The binder covers a surface of Eutreptiella gymnastica profilin formed by helices near the two ends of the chain and the loop residues beside them. This surface mixes aromatic and aliphatic side chains with polar groups that can form hydrogen bonds.

Target sequence: MSWQDYVDTNLVGSGHCHYAAIIGVDGGGVWAKSEGWAIEADCPAIVEAMTKSPDDLFAAGLKLGTKKFFTIQAENNSFYGKCGTDGLAMACSKQAIVIGYHGEGPTGPNCKIVVEQIRDYLLGVGY

Starting nanobody (VHH): QVQLQESGGGLVQAGGSLRLSCAASGRTFIIKAMGWFRQAPGKEREFVAAVNWGSGVTYYADSVKGRFTISRDNAKNTVFLQMNSLKPEDTAVYYCAGGNSFLLTPAEGEYDYWGKGTQVTVSS

Computed backbone of the complex, before any changes:
């Protein structure tokens, strides 16, 4: 299964993520992402937020482009935040950050669950 | 607990078709993904196909793409494998698998429930 397959089949294809990406913890390089999702400029800030003190994420949330995501949950190397009806889930493995974004809809818990399930799988296979 | 029961296996000539079914029973609401694996004599069990229970999105092994189609009927808690253009190398015991995870993966350790298997034999 390719990195793009994880994004397209297992994240977006789950029906709980509108956009998704997998990026490296080492510098924020994009391993795979949804076509048309302009996340590259935000990747260094994502890496800093996820690999630095979780207290900063808990207190401040995360800005992605022009959207500020207020922290709902930030623990166990995971983040879930909301900007209006939009949600952002991120989970950090040994080498990667798995990212899922959802727009309007009742899917926030499942978006977080899917992101975390993929992160946990990557940890189990050495990533 | 979840129980999986395969059916539809049998003997078929090369080039023929078979349709496998897998009925799930018990606590089926916890199943997020279903798939098929197969094991030929003397070989490791290998991934065939999987489907996301909610979205219906699918993932296939390269060896079966274009020949096999996985589908599901959520109302009947049943997954199907339509196998077309069968080859002798498709001869195996076919196992239904179900998982509590949304992950569609070739890794059999990610599937929590397994059927007893059904034999498919493709004669030349």
């Amino acid at each position: 299964m390719s990195w793009q397959d994880y994004v397209d089949t297992n994240l977006v294809g789950s029906g709980h993520c509108h956009y998704a990406a997998i990026i490296g913890v080492d510098g924020g390089g994009v391993w795979a992402k949804s076509e048309g999702w302009a996340i590259e400029a935000d990747c260094p800030a994502i890496v800093e937020a996820m690999t630095k003190s979780p207290d900063d994420l808990f207190a401040a949330g995360l800005k992605l482009g022009t959207k500020k995501f207020f922290t709902i949950q930030a623990e166990n190397n995971s983040f879930y935040g909301k900007c209006g009806t939009d949600g952002l889930a991120m989970a950090c493995s040994k080498q990667a950050i798995v990212i899922g974004y959802h727009g309007e809809g009742p899917t926030g818990p499942n978006c977080k669950i899917v992101v975390e399930q993929i992160r946990d799988y990557l940890l189990g296979v050495g990533y | 607990q979840v129980q999986l029961q395969e059916s539809g296996g049998g003997l078929v000539q090369a080039g023929g078709s078979l349709r496998l079914s897998c009925a799930a029973s018990g606590r089926t609401f916890i199943i997020k993904a279903m798939g098929w694996f197969r094991q030929a004599p003397g070989k490791e069990r290998e991934f065939v196909a999987a489907v996301n229970w909610g979205s219906g999105v699918t993932y296939y092994a390269d060896s079966v793409k274009g020949r096999f189609t996985i589908s599901r009927d959520n109302a009947k808690n049943t997954v199907f494998l339509q196998m077309n253009s069968l080859k002798p190398e498709d001869t195996a015991v076919y196992y239904c698998a179900g998982g509590n995870s949304f992950l569609l993966t070739p890794a059999e350790g990610e599937y929590d429930y397994w059927g007893k298997g059904t034999q498919v034999t493709v004669s030349s």

All structures and effects on binding described here are inferred by computation, and none has been measured. Residues are numbered sequentially along each chain, not by an antibody scheme.

The nanobody, initially the current lead, engages through two loops. In CDR2, S55 hydrogen-bonds to the backbone of target G13, V57 rests on target T9 and G13, and Y59 meets target M1. In CDR3, F102 lies against target H16, I113 and V114, and L103 against target Y6, N10 and Y121. The backbones of binder F102 and L104 hydrogen-bond to target Q117 and N10, respectively, while binder A107 and E110 flank target Y121.

## Design 1

N52→W, P106→I and E110→M together rank far worse, and no reliable pose emerges. In the lead, binder N52 grazes target G13 and S14, P106 grazes target M1, and E110 lies against target Y121. Tryptophan may be too bulky, isoleucine removes proline's backbone restraint, and methionine removes a charge. Their effects cannot be separated here.

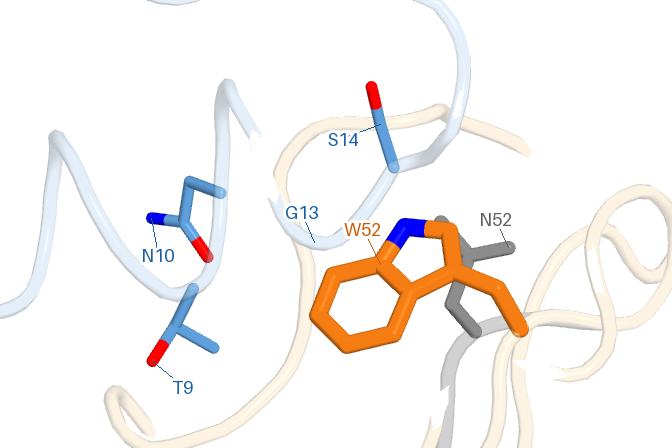
N52→W near target T9, N10, G13 and S14, with the old side chain gray, the new one orange and target residues blue. The close-ups each come from a single predicted structure, whose polar contacts are dashed; only those that persist from model to model count as bonds in the text.

## Design 2

With N52→S, L103→Q and L104→T, the modelled interface deteriorates sharply. Both binder leucines become polar, and the complex has no dependable arrangement. Glutamine is probably a poor substitute for L103 between target Y6 and Y121, although the changes at binder 52 and at 104, whose backbone bonds to target N10, may contribute.

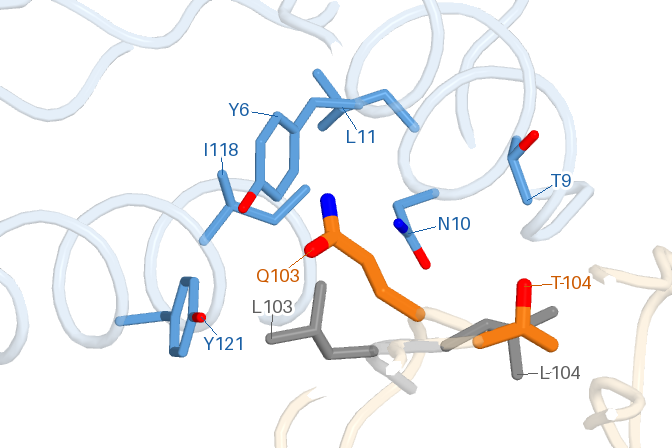
L103→Q and L104→T overlaid on the earlier pose, near target Y6, N10, I118 and Y121.

## Design 3

Y59→R alone is expected to hurt binding severely. Binder Y59 offers a flat ring to target M1, the kind of surface that suits methionine. Arginine is flexible and charged, which may explain why the model no longer places the nanobody with confidence.

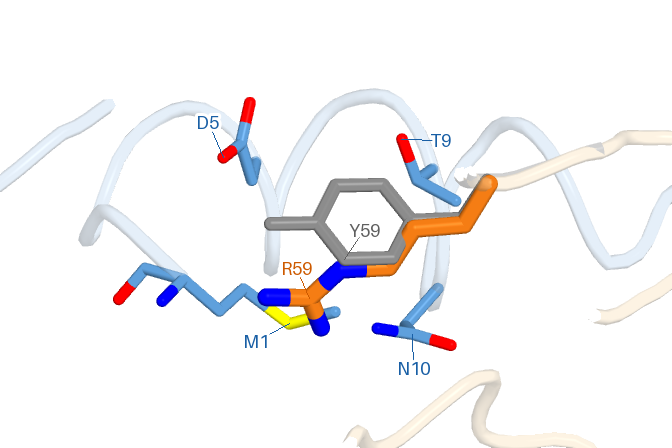
Y59→R overlaid on the earlier pose, near target M1, D5, T9 and N10.

## Design 4

Computed binding goes down steeply with T58→L. Binder T58 only brushes target T9, so its contacts do not explain the loss of a credible pose. Threonine favors extended backbone and may help position its neighbors V57 and Y59.

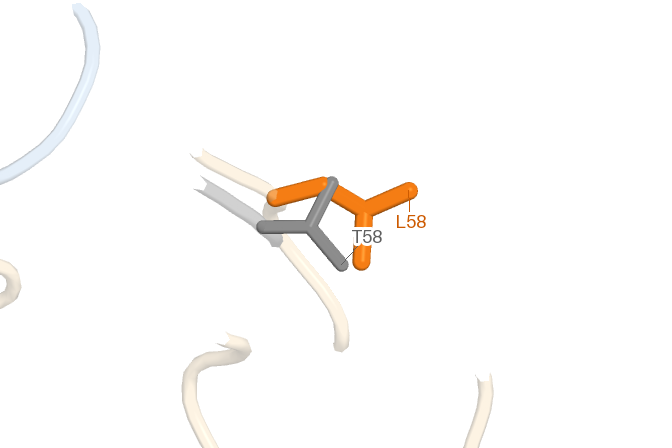
T58→L, with no target residue close enough to be drawn.

## Design 5

S101→Q, L103→M and A107→R rank better, and this design becomes the current lead. Binder M103 keeps leucine's contacts with target Y6, N10 and Y121 and also reaches I118, plausibly because an unbranched hydrophobic chain can extend further. Binder R107 stays on target Y121 and adds V125; arginine's long stem can supply nonpolar surface despite its charged tip. Binder Q101, like the serine before it, only skims target Q117.

Elsewhere, binder T105 now rests against target Y121 and hydrogen-bonds to it, and binder Y59 gains target D5. The gain belongs to the three substitutions as a group, and all are carried forward.

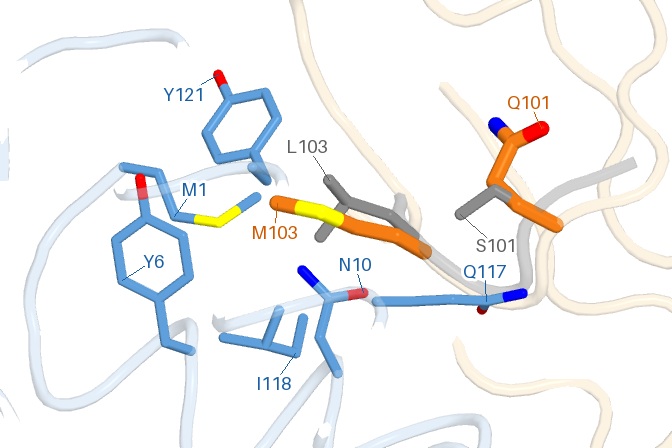
L103→M and S101→Q near target Y6, N10, Q117, I118 and Y121.

## Design 6

Combining T58→V, Y59→G and F102→Y sends computed binding far below that of the current lead, with no trustworthy pose. Glycine removes the binder ring that meets target M1 and D5. Tyrosine at binder 102 adds a hydroxyl near target I113 and V114, where it may lack a partner, and valine removes the hydroxyl at 58. Any of these could be responsible.

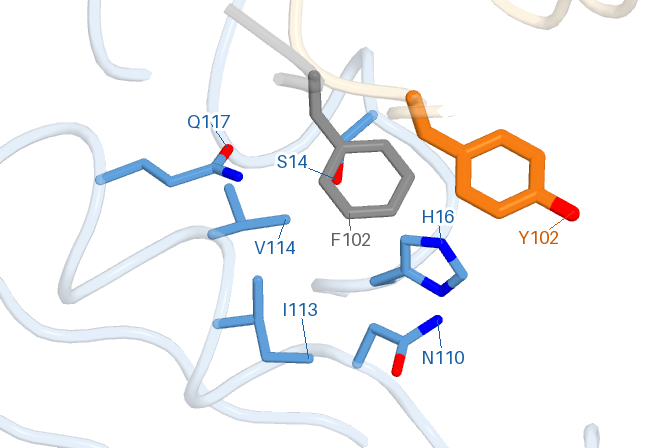
F102→Y near target H16, N110, I113, V114 and Q117.

## Design 7

T58→S, Y59→D and F102→L also rank far worse. Aspartate at binder 59 would put a negative charge near target D5, and leucine at 102 offers less surface to target H16, I113 and V114. Serine removes the branching at 58. With the pose unresolved, these explanations remain tentative.

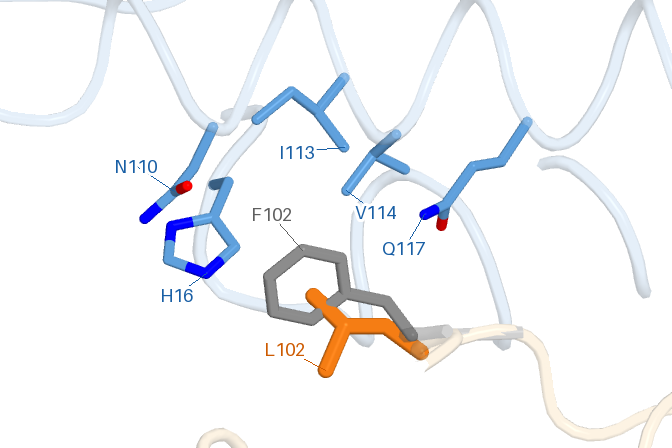
F102→L overlaid on the earlier pose, near target H16, I113, V114 and Q117.

## Design 8

The single substitution E110→M is expected to hurt greatly. Binder E110 lies against target Y121, and methionine might seem a good partner for that ring, yet no convincing complex forms in the model. The carboxylate may support the shape of CDR3, a role the target contacts do not reveal. This substitution could also account for much of the result in design 1.

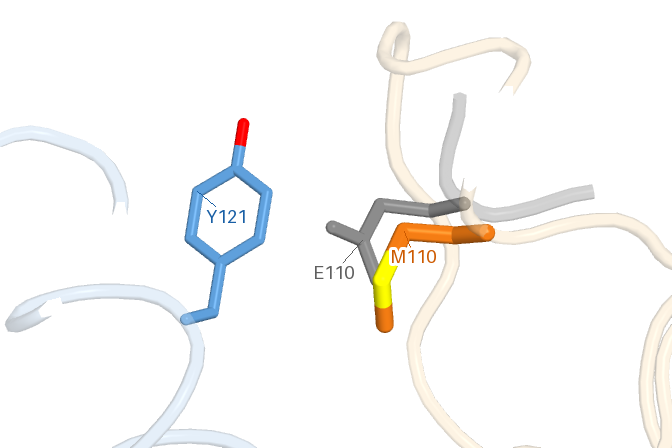
E110→M beside target Y121.

## Design 9

The modelled interface deteriorates drastically with Y59→F, T105→S and R107→Q, leaving the pose uncertain. Binder 59 loses a hydroxyl near target M1 and D5, 105 loses a methyl group beside target Y121, and 107 loses length and charge beside target Y121 and V125. Each change looks modest, but together they may weaken both loops' hold.

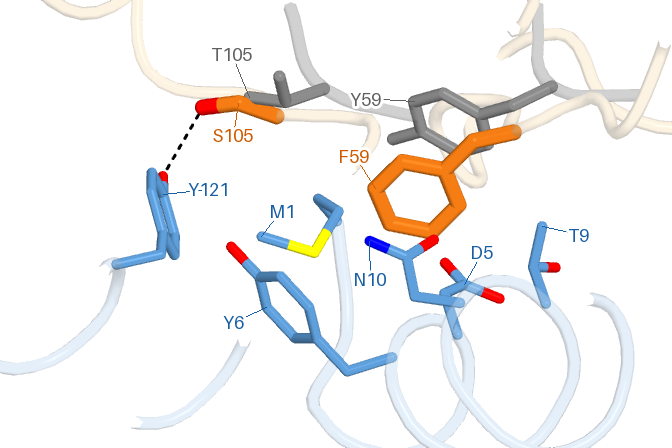
Y59→F and T105→S near target M1, D5, Y6, N10 and Y121.

## Design 10

G54→D ranks worse, though the complex keeps a defined pose. Binder G54 has no consistent target contact, and aspartate gains only a glancing one with target H16, while binder Y59 loses target D5. The loop may prefer glycine's backbone freedom, with the new side chain offering too little in return.

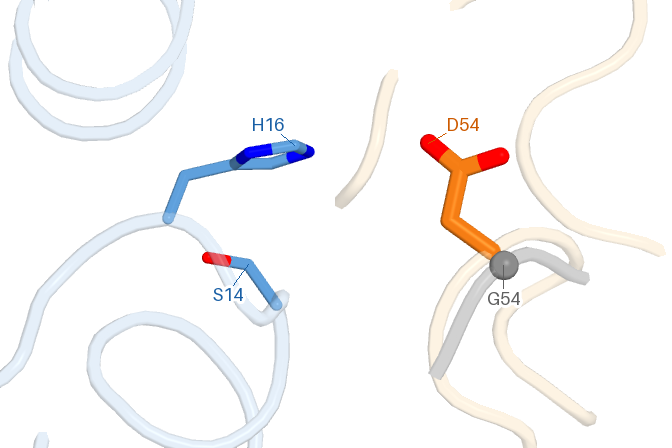
G54→D near target S14 and H16.

## Design 11

For S55→D, Y59→T and R107→S, computed binding falls a long way and no pose is well supported. Binder S55 hydrogen-bonds to the backbone of target G13; if it acts as the donor, a charged aspartate cannot replace it. The shorter residues at binder 59 and 107 would also struggle to reach target M1 and V125.

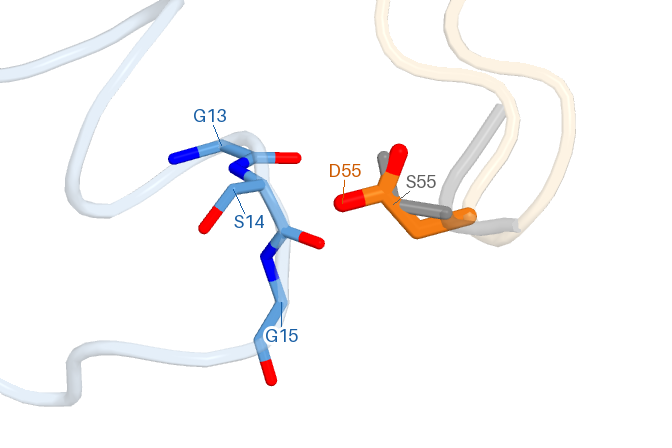
S55→D overlaid on the earlier pose, near target G13, S14 and G15.

## Design 12

R107→K is expected to hurt. Binder K107 still meets target Y121 but no longer reaches V125. Binder F102 gains target N110, and Y59 loses target D5. Because lysine preserves the positive charge, the result suggests that arginine's reach and broad guanidinium group matter here.

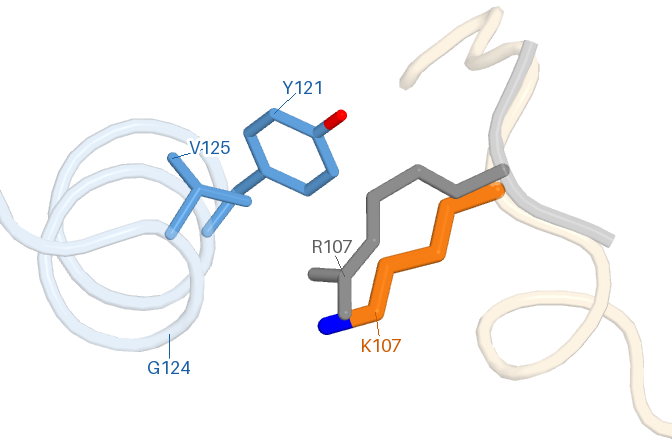
R107→K near target Y121, G124 and V125.

## Design 13

With V57→G, the design ranks far worse and the nanobody's placement becomes unreliable. Binder V57 covers target G13, which has no side chain and lets a partner approach the helix closely. Glycine removes that cover and probably loosens CDR2 as well.

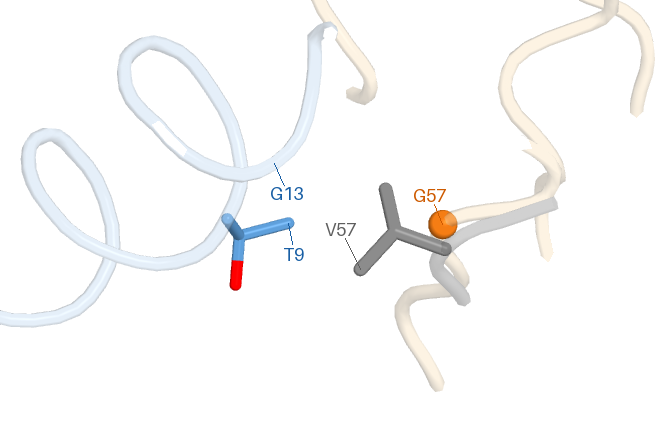
V57→G near target T9 and G13.

## Design 14

Computed binding goes up with G99→S, which joins the current lead. Neither residue at binder 99 touches the target consistently, so direct contact does not explain the gain. Serine may restrict the base of CDR3 in a useful conformation. Binder Y59 loses target D5 here too, suggesting that this contact is dispensable.

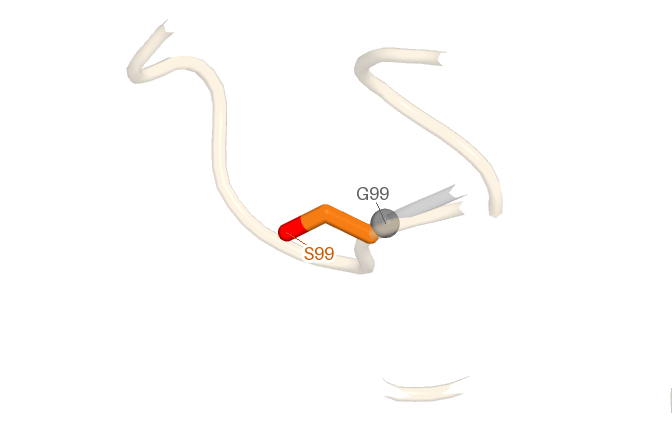
G99→S, with no target residue near enough to be drawn.

## Design 15

S55→I, Y59→K and M103→R rank far below the current lead and yield no credible pose. Isoleucine removes the binder hydroxyl near target G13, and lysine replaces the ring on target M1. Arginine at binder 103 would bring a charge among target Y6, I118 and Y121, likely a costly place to bury one, though its share of the loss is unknown.

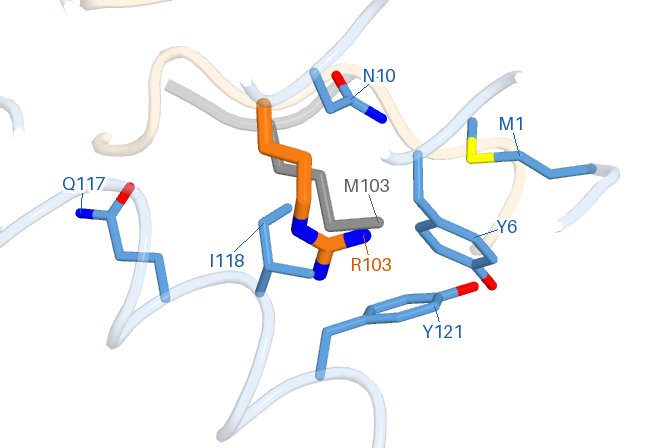
M103→R overlaid on the earlier pose, near target Y6, N10, I118 and Y121.

## Design 16

S55→N, Y59→F and L104→A are expected to hurt substantially, and the pose is again unsettled. Asparagine changes the geometry of the binder's polar group beside target G13, and phenylalanine lacks the hydroxyl of Y59. Alanine could keep the backbone bond to target N10, but leucine's bulk may help hold that backbone in place. No single cause is isolated.

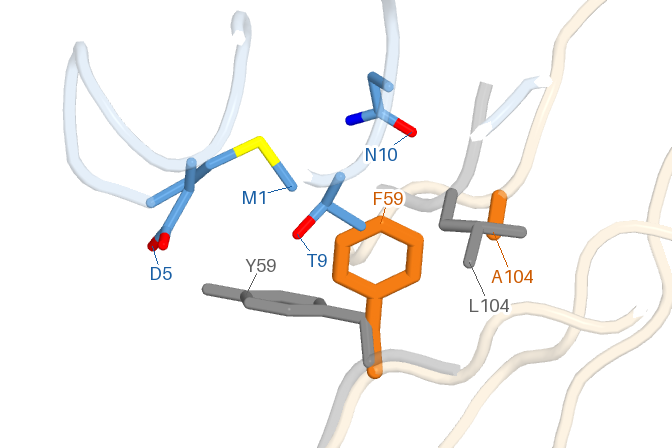
Y59→F and L104→A overlaid on the earlier pose, near target M1, D5, T9 and N10.

## What the target favors

The best overall is design 14, which carries G99→S, S101→Q, L103→M and A107→R. It ranks far better than the starting nanobody, and its predicted interface is moderately confident.

Final sequence: QVQLQESGGGLVQAGGSLRLSCAASGRTFIIKAMGWFRQAPGKEREFVAAVNWGSGVTYYADSVKGRFTISRDNAKNTVFLQMNSLKPEDTAVYYCAGSNQFMLTPREGEYDYWGKGTQVTVSS

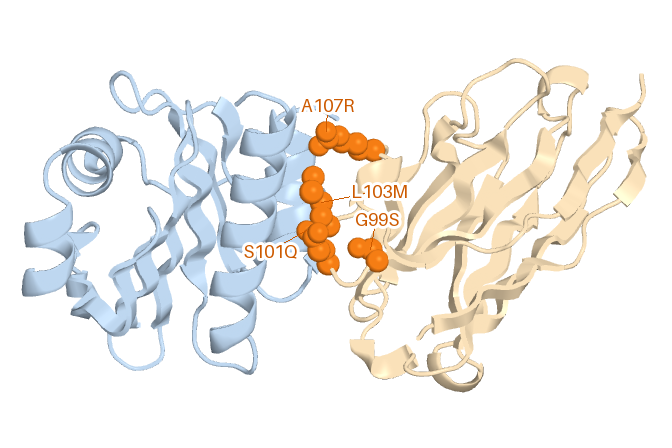
The final complex, with the target pale blue, the binder pale orange and side chains that differ from the start as orange spheres.

The predictions favor an interface centered on CDR3. Binder F102 lays a nonpolar ring against target H16, N110, I113 and V114, and M103 extends a flexible hydrophobic chain to target Y6, N10, I118 and Y121. Backbone hydrogen bonds from binder 102 and 104 to target Q117 and N10 secure this segment, and binder Q101 now rests on target Q117. Target Y121 is also met by binder T105, R107 and E110. Single substitutions support arginine over lysine at 107, glutamate over methionine at 110, and serine over glycine at 99.

In CDR2, the models favor flexible G54, the small hydroxyl of S55 for the target G13 backbone, compact V57 over target T9 and G13, T58 alongside, and aromatic Y59 on target M1. They argue against aspartate at binder 54, glycine at 57, leucine at 58 and arginine at 59. Polar or charged residues at 103 and replacements at 55, 102 and 104 also look risky, but that evidence is weaker because each appears only alongside other substitutions.